Target, a putative aspartyl protease from Sphingobacteriaceae: MFFNLTIFKPGPKEVTLPLDIFSLDGDGYHPKIEVVINGVKLKAILDTGASKTALDHDLLQSIAGEQVFHLDEKLSTGLGTNSMQCYRATVDLKLGELEILEYDTAVLDLSHINIAYEKLGLEKVIGVIGSDILVRYKALIDYEKKILILKS

Starting design, a 72-residue minibinder: GKLSLRQLPVPELFSARANYFGPDDSDEEKERAKETLIKYGEEFIANADLNDEDDKKLAEYFTNMVKDLRSQ

Backbone model:
């Protein structure tokens, strides 16, 4: 058994990412950012209303394989359907030059959201980047410049 | 446009699902997320066009989700 007290990588002082700000049928705005998960470039929704980051199970499995998932020891709800199952996974997450190695994240069945996105002609998303990351990295969301600034 | 999708605000649904399943979220946050999921699920079901195959799949998904949440 290997014991790793810390995975410390000096982060960049400041990282700037473009925000892809668009409107669904003119009613609302959904900021998206590029994320890199285990070396694969994807899009995620930037979601200040989510307390935690969450990724889609099937899309994550297709890009990173089944080995990233923890055993189903932390099912948080006890709901009896696949649509309500919660998994944990460990991934390497990169936001611009900011690397978050061995990031432990919630994984849910979000396939229904991507069905809706495809119906609207929108690119699939891997999930949401939530407040656990945004608070940790002191996020500034600049709607005028259409950028996200993260600081470590 | 797409009334079903407009009545189902996708970012708020992502937030509610993430918050409901968060292992460290308080019981109050989980209850609020549950209420949000039921509200939007039932609104989608009520307005779905069952002649549209995608709406039909989503309505089935939300019917099961609401049933499971209400059994909590």
């Amino acid at each position: 058994m290997f014991f790793n007290l810390t995975i410390f990588k000096p982060g960049p002082k400041e990282v700037t990412l473009p925000l892809d700000i668009f409107s669904l049928d003119g009613d609302g705005y959904h900021p998206k950012i590029e994320v890199v998960i285990n070396g694969v470039k994807l899009k995620a929704i930037l979601d200040t209303g989510a307390s935690k980051t969450a990724l889609d199970h099937d899309l994550l499995q297709s890009i990173a394989g089944e080995q990233v998932f923890h055993l189903d020891e932390k099912l948080s709800t006890g709901l009896g359907t696949n649509s309500m199952q919660c998994y944990r996974a460990t991934v390497d997450l990169k936001l611009g030059e900011l690397e978050i190695l061995e990031y432990d994240t919630a994984v849910l069945d979000l396939s229904h959201i991507n069905i809706a996105y495809e119906k609207l002609g929108l690119e699939k998303v891997i999930g949401v980047i939530g407040s656990d990351i945004l608070v940790r990295y002191k996020a500034l969301i600049d709607y005028e410049k259409k950028i996200l600034i993260l600081k470590s | 446009g797409k009334l079903s999708l407009r009545q189902l605000p996708v970012p708020e649904l992502f937030s509610a699902r993430a918050n409901y399943f968060g292992p460290d979220d308080s019981d109050e946050e989980k209850e609020r997320a549950k209420e949000t999921l039921i509200k939007y699920g039932e609104e989608f079901i009520a307005n779905a066009d069952l002649n549209d195959e995608d709406d039909k799949k989503l309505a089935e998904y939300f019917t099961n989700m609401v049933k499971d949440l209400r059994s909590q």

All structures and outcomes below were predicted by computation, and none was measured experimentally.

V10A+S15A+D55M left the modelled interaction essentially unchanged, and the starting design remained the incumbent. That design could not be placed reliably on the target, so there were no earlier contacts to compare. In the variant, binder Ala10 grazed target His30, Ala15 grazed target Asp47, Gly49 and Ala50, and Met55 found no consistent partner.

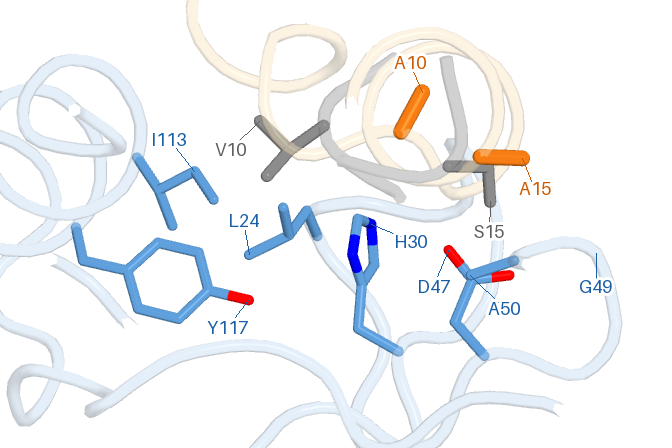
V10A and S15A near target His30, Asp47, Gly49 and Ala50, with old side chains gray, new ones orange and target residues blue. Each close-up shows one of several predicted models, with close polar atoms joined by dashes; the description keeps to bonds found in a majority of the models.

F14L likewise made no appreciable difference to predicted binding and was not kept. The leucine, in the binder's second helix, lay against target Ile45 and Ile113, but this hydrophobic match brought no advantage over phenylalanine.

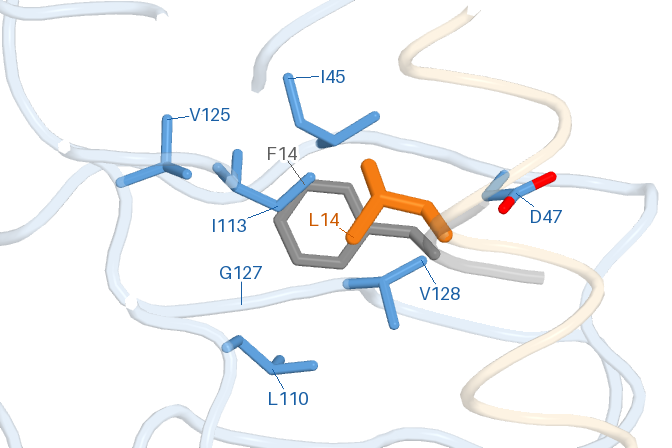
F14L among target Ile45, Leu110, Ile113 and Val128.

With P11H, the design was expected to be a much stronger binder and became the incumbent. Whereas the proline version had no dependable pose, binder His11 nestled among target Phe22, Leu24, Asp27, His30 and Tyr117, hydrogen bonding to Asp27, His30 and Tyr117. Its ring can donate and accept hydrogen bonds, which probably suited this partly aromatic, partly polar site. Removing proline may also have helped the second helix.

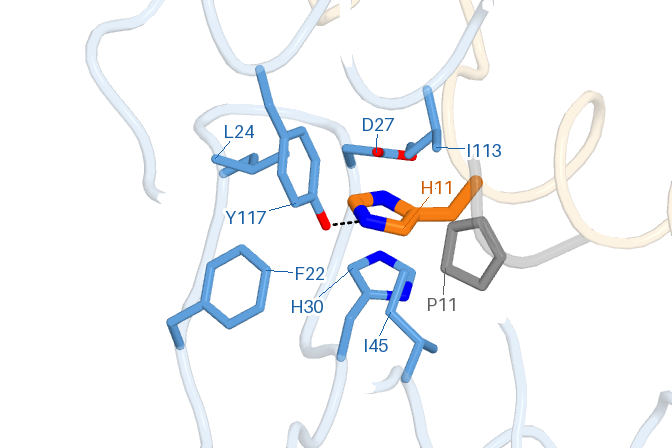
P11H with target Phe22, Leu24, Asp27, His30 and Tyr117.

S15A weakened the modelled interaction and was discarded. Binder Ser15 had hydrogen bonded to target Asp47, whereas alanine only brushed that residue and target Gly49. Loss of the hydroxyl was the likely cause, although binder Arg17 also lost contact with target His112.

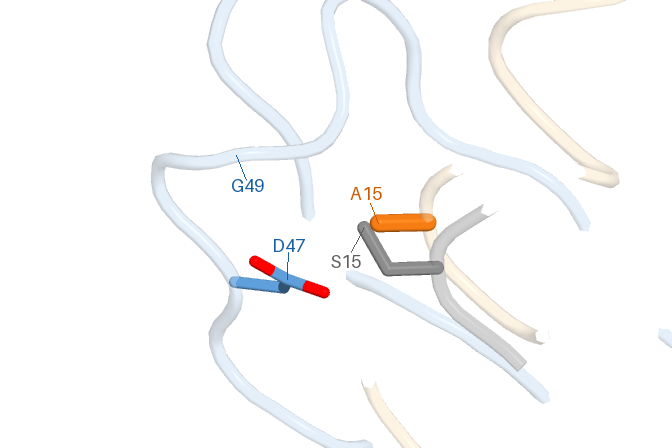
S15A beside target Asp47 and Gly49.

P23G+Y61K+D68F was expected to bind much more weakly, so the incumbent stood. In the binder's fourth helix, Tyr61 had packed and hydrogen bonded with target Asp109 and His112, while Lys61 offered only a salt bridge to Asp109. Binder Phe68 rested on target Thr77 and Met84, giving up the aspartate's hydrogen bonds to target Ser83, and Gly23 skimmed target Ser51 and Lys52. The pose also shifted, and no single edit could be blamed.

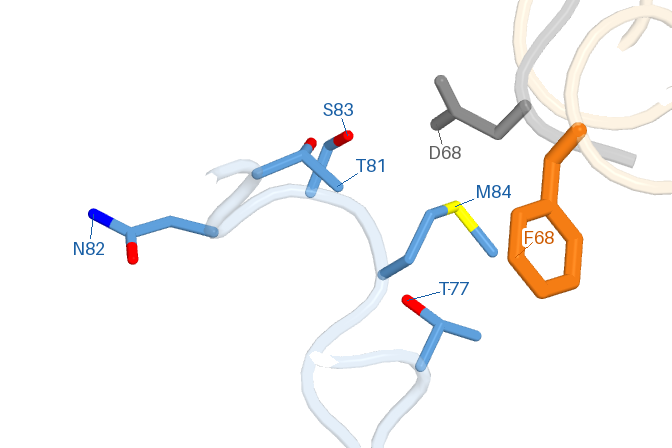
D68F with target Thr77, Thr81, Ser83 and Met84.

The modelled interaction also got much weaker with P9Q+K57G+N64Y, which was dropped. In the incumbent, binder Lys57 lay on target Ile115, while binder Pro9 and Asn64 lightly touched target Asp27 and Ser83, respectively. The variant had no reliable placement, and these modest contacts did not explain so large a loss.

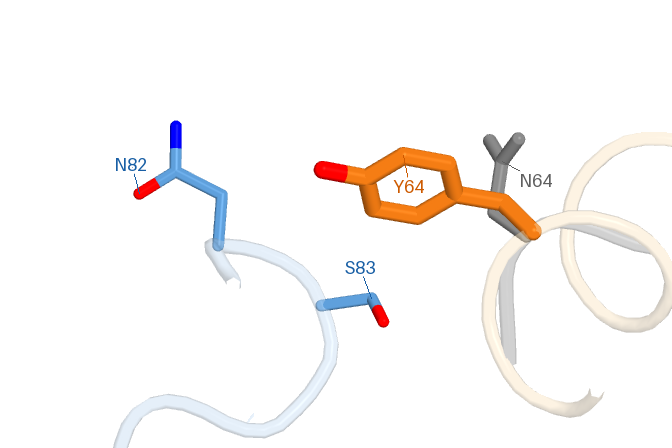
N64Y near target Asn82 and Ser83, with the variant overlaid on the earlier design's pose.

F14L+A18V+N51S strengthened the modelled interaction, and all three edits were carried forward. Like the phenylalanine, binder Leu14 contacted target Ile45, Leu110 and Val128, but it exchanged Ile113 and Gly127 for His112. Binder Val18 reached target Ala50, Lys52 and Ala54, where alanine had met Val128. Binder loop position 51 had no regular partner before or after. The smaller residue at 14 and larger one at 18 may have fitted better together, but their contributions were not separated.

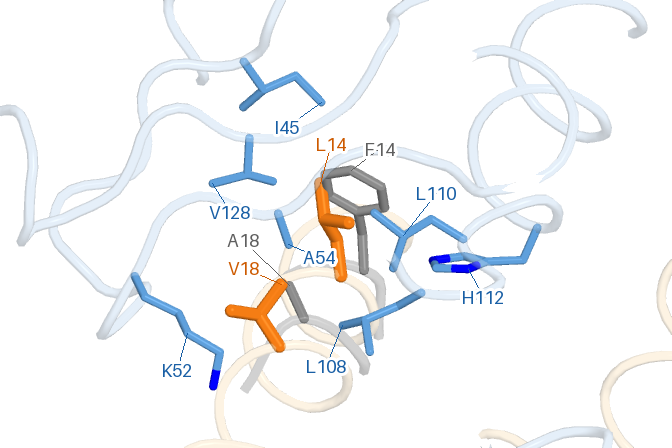
F14L and A18V with target Ile45, Lys52, Ala54, Leu110, His112 and Val128.

Y20K gave a much weaker predicted binder and was set aside. Binder Tyr20 had rested on target Met84, whereas lysine held no stable contact. The pose moved, and binder His11 lost its hydrogen bond to target His30. The aromatic ring probably braced the second helix against the methionine in a way that a flexible, charged chain could not.

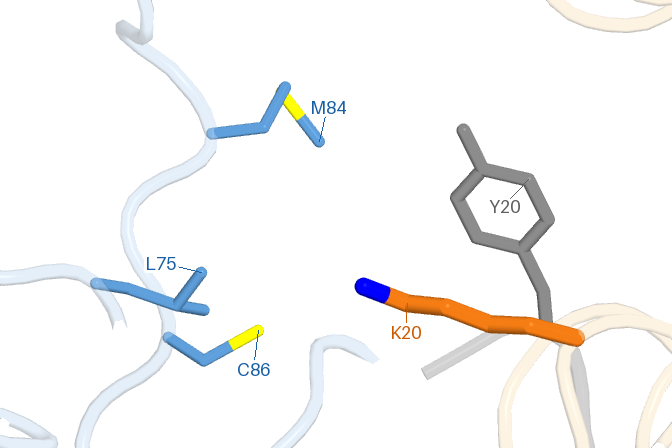
Y20K near target Leu75, Met84 and Cys86.

With L13M+L14F+F21I, the modelled interaction got weaker and the incumbent was retained. Binder Met13 grazed target His112 as leucine had, Phe14 resumed its earlier contacts, and Ile21 kept the phenylalanine's partners, target Cys86 and Leu108. The contacts offered no clear explanation, although a poorer fit at binder position 14 or 21 was possible.

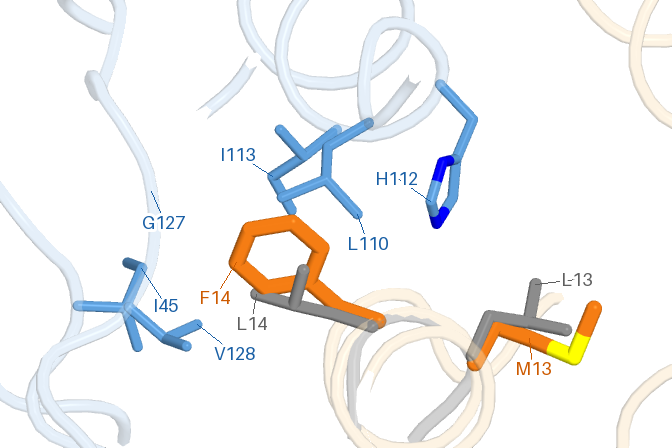
L13M and L14F with target Ile45, Leu110, His112, Ile113 and Val128.

V18D+D68N was expected to be a far weaker binder and was not adopted. Binder Val18 had sat against target Ala50, Lys52 and Ala54, and Asp68 had hydrogen bonded to target Ser83, but the variant could not be confidently positioned. Burying a carboxylate in place of valine was a plausible cause, though neutralizing position 68 may have contributed.

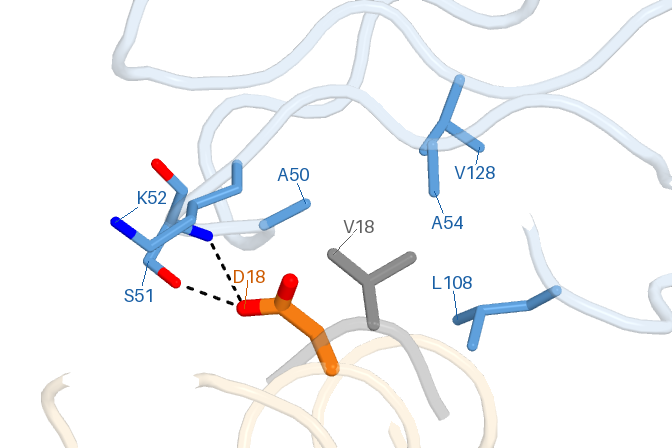
V18D among target Ala50, Lys52, Ala54, Leu108 and Val128.

E12D left predicted binding about the same, and the incumbent kept its glutamate. Binder Glu12 had only skirted target Asp27, and the shorter aspartate made no lasting contact, suggesting that this side chain contributed little to the interface.

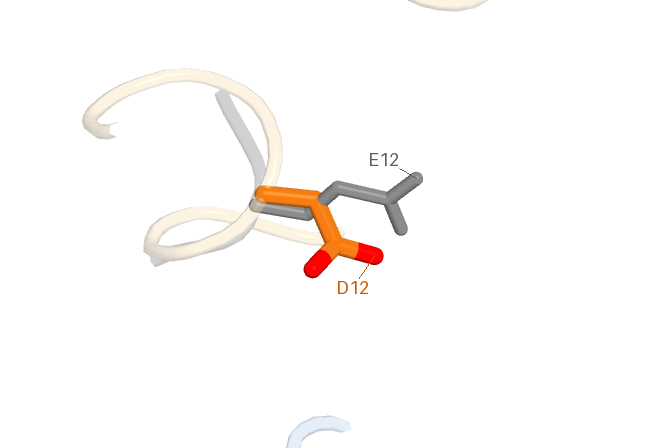
E12D, with no target residue near enough to be drawn.

L14R+S15T+L69R made the modelled interaction much weaker and was rejected. Binder Arg14 formed a salt bridge with target Asp47 but brought charge among target Ile45, Ile113 and Val128, a probable cost relative to leucine. Binder Thr15 preserved the hydrogen bond to target Asp47 and added contact with Gly49. In the fourth helix, Arg69 lost the leucine's packing against target Met84, and Asp68 lost a hydrogen bond to target Ser83. Either arginine could have been responsible.

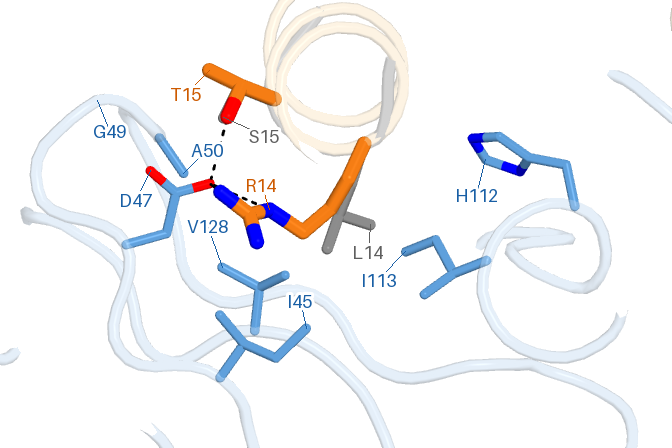
L14R and S15T with target Ile45, Asp47, Gly49, Ile113 and Val128.

The design carrying L5D+G22Y+D25L was also expected to bind much more weakly and was not kept. Binder Asp5, in the first helix, lost the leucine's contact with target Lys119, and binder Leu25 could not reproduce the aspartate's hydrogen bond to target Ser51. Binder Tyr22 gained contacts with target Lys52 and Ala106, but replacing a loop glycine may have strained the backbone. These effects could not be disentangled.

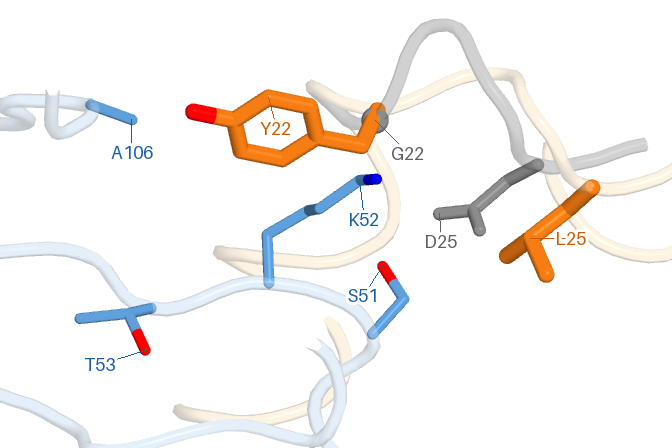
G22Y and D25L near target Ser51, Lys52 and Ala106.

L3K+S15T was expected to be a stronger binder and replaced the incumbent. Binder Thr15 retained the serine's hydrogen bond to target Asp47 and added packing against Gly49, while position 3 had no persistent contact in either form. Elsewhere, binder Asp54 gained a salt bridge to target Lys119. Threonine's extra methyl group was the more direct explanation, but neither edit was tested alone.

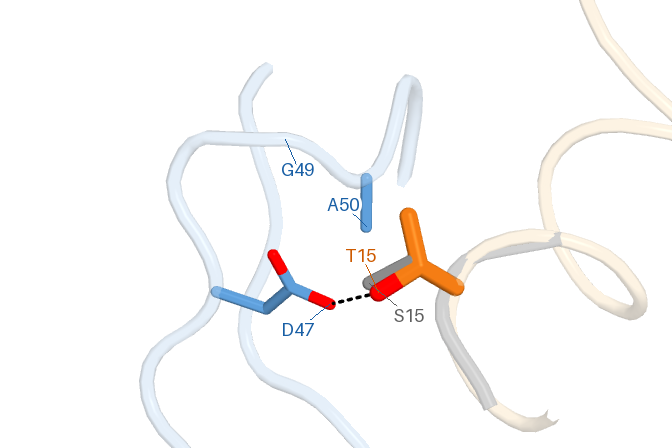
S15T beside target Asp47, Gly49 and Ala50.

The modelled interaction weakened with R17M, so arginine stayed. Binder Arg17 had hydrogen bonded to the backbone of target Ser83 and Asp109 while lying along Met84, Asp109 and Leu110. Methionine touched target Met84 and His112 but lacked the donor groups for those bonds, which probably accounted for the decline.

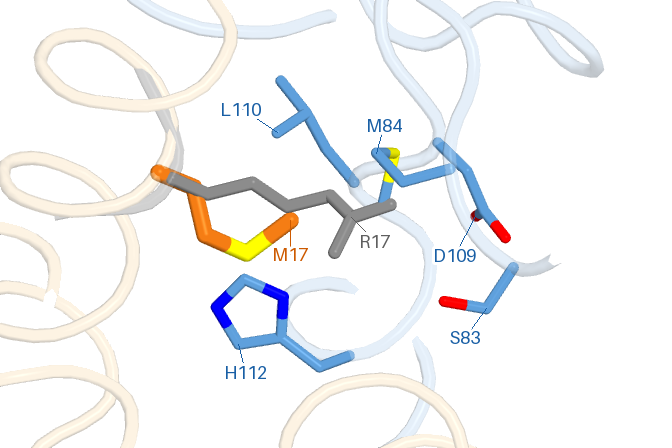
R17M with target Ser83, Met84, Asp109, Leu110 and His112.

S4A+V10T+D68E yielded a weaker predicted binder and was discarded. Binder Asp68 had hydrogen bonded to the backbone of target Thr81, Asn82 and Ser83 and to the Thr81 and Ser83 side chains, whereas Glu68 merely leaned on target Met84. Binder Thr10 kept the valine's contacts and added a backbone hydrogen bond to target Asp27, and position 4 remained unengaged. Glutamate was probably too long for the target loop, although that edit was not isolated.

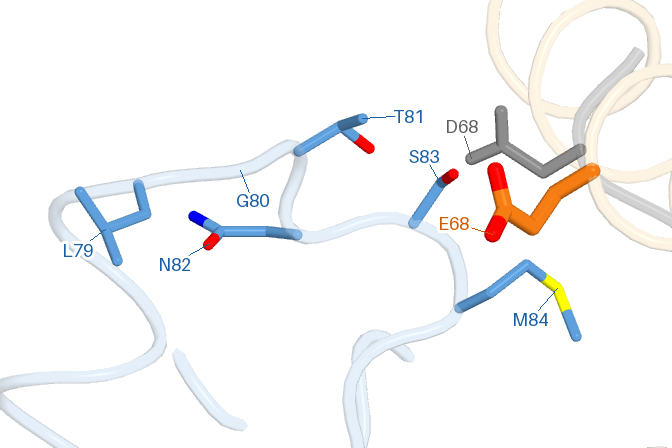
D68E beside target Thr81, Asn82, Ser83 and Met84.

With Q7A+R17M+P23G, the modelled interaction got weaker and the incumbent stood. Binder Met17 contacted target Met84 and Leu110 but again lacked the arginine's hydrogen bonds. Binder Gly23 gave up the proline's packing against target Ser51 for a glancing contact with Leu75, and position 7 had no regular partner either way. Since R17M alone had been unfavorable, it probably explained at least part of the loss.

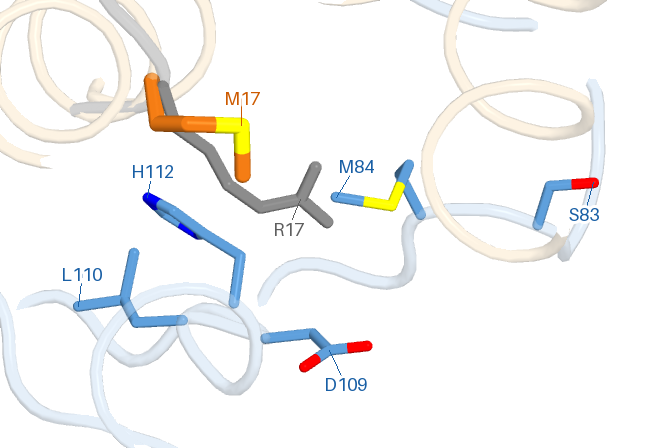
R17M near target Ser83, Met84, Asp109 and Leu110.

The best design overall carried L3K+P11H+F14L+S15T+A18V+N51S. It had a confidently predicted interface and was expected to be a much stronger binder than the starting design.

Final sequence: GKKSLRQLPVHELLTARVNYFGPDDSDEEKERAKETLIKYGEEFIANADLSDEDDKKLAEYFTNMVKDLRSQ

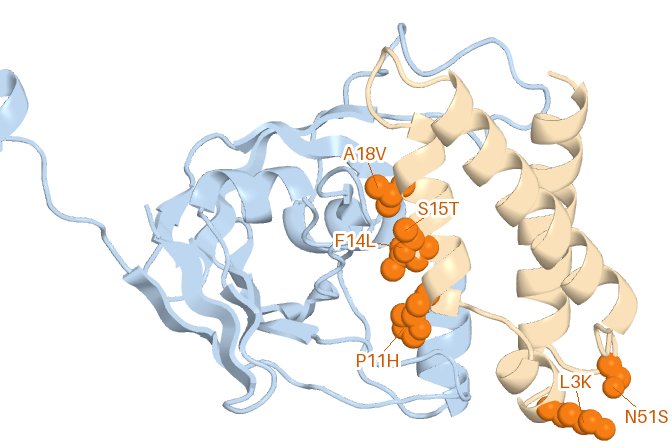
The final complex, with the target pale blue, the binder pale orange and side chains that differ from the start as orange spheres.

Against this target, the predictions favored a binder whose second helix combined well-placed hydrogen bonds with compact hydrophobic packing. Single edits supported histidine at 11 for target Asp27, His30 and Tyr117, a hydroxyl at 15 for target Asp47, arginine at 17 for the backbone of target Ser83 and Asp109, and tyrosine at 20 for target Met84. Combined edits pointed less directly to leucine at 14, threonine at 15, valine at 18 and phenylalanine at 21. In the fourth helix, they suggested tyrosine at 61 for target Asp109 and His112, the short carboxylate of aspartate at 68 for the target's Thr81 to Ser83 loop, and leucine at 69 for target Met84. The predictions disfavored proline at binder position 11, removal of the hydrogen-bonding groups at 15 or 17, and lysine at 20. With less certainty about the individual edits, they also disfavored replacing binder Asp68 or introducing charge at packing positions 5, 14, 18, 61 and 69, even where a new salt bridge formed.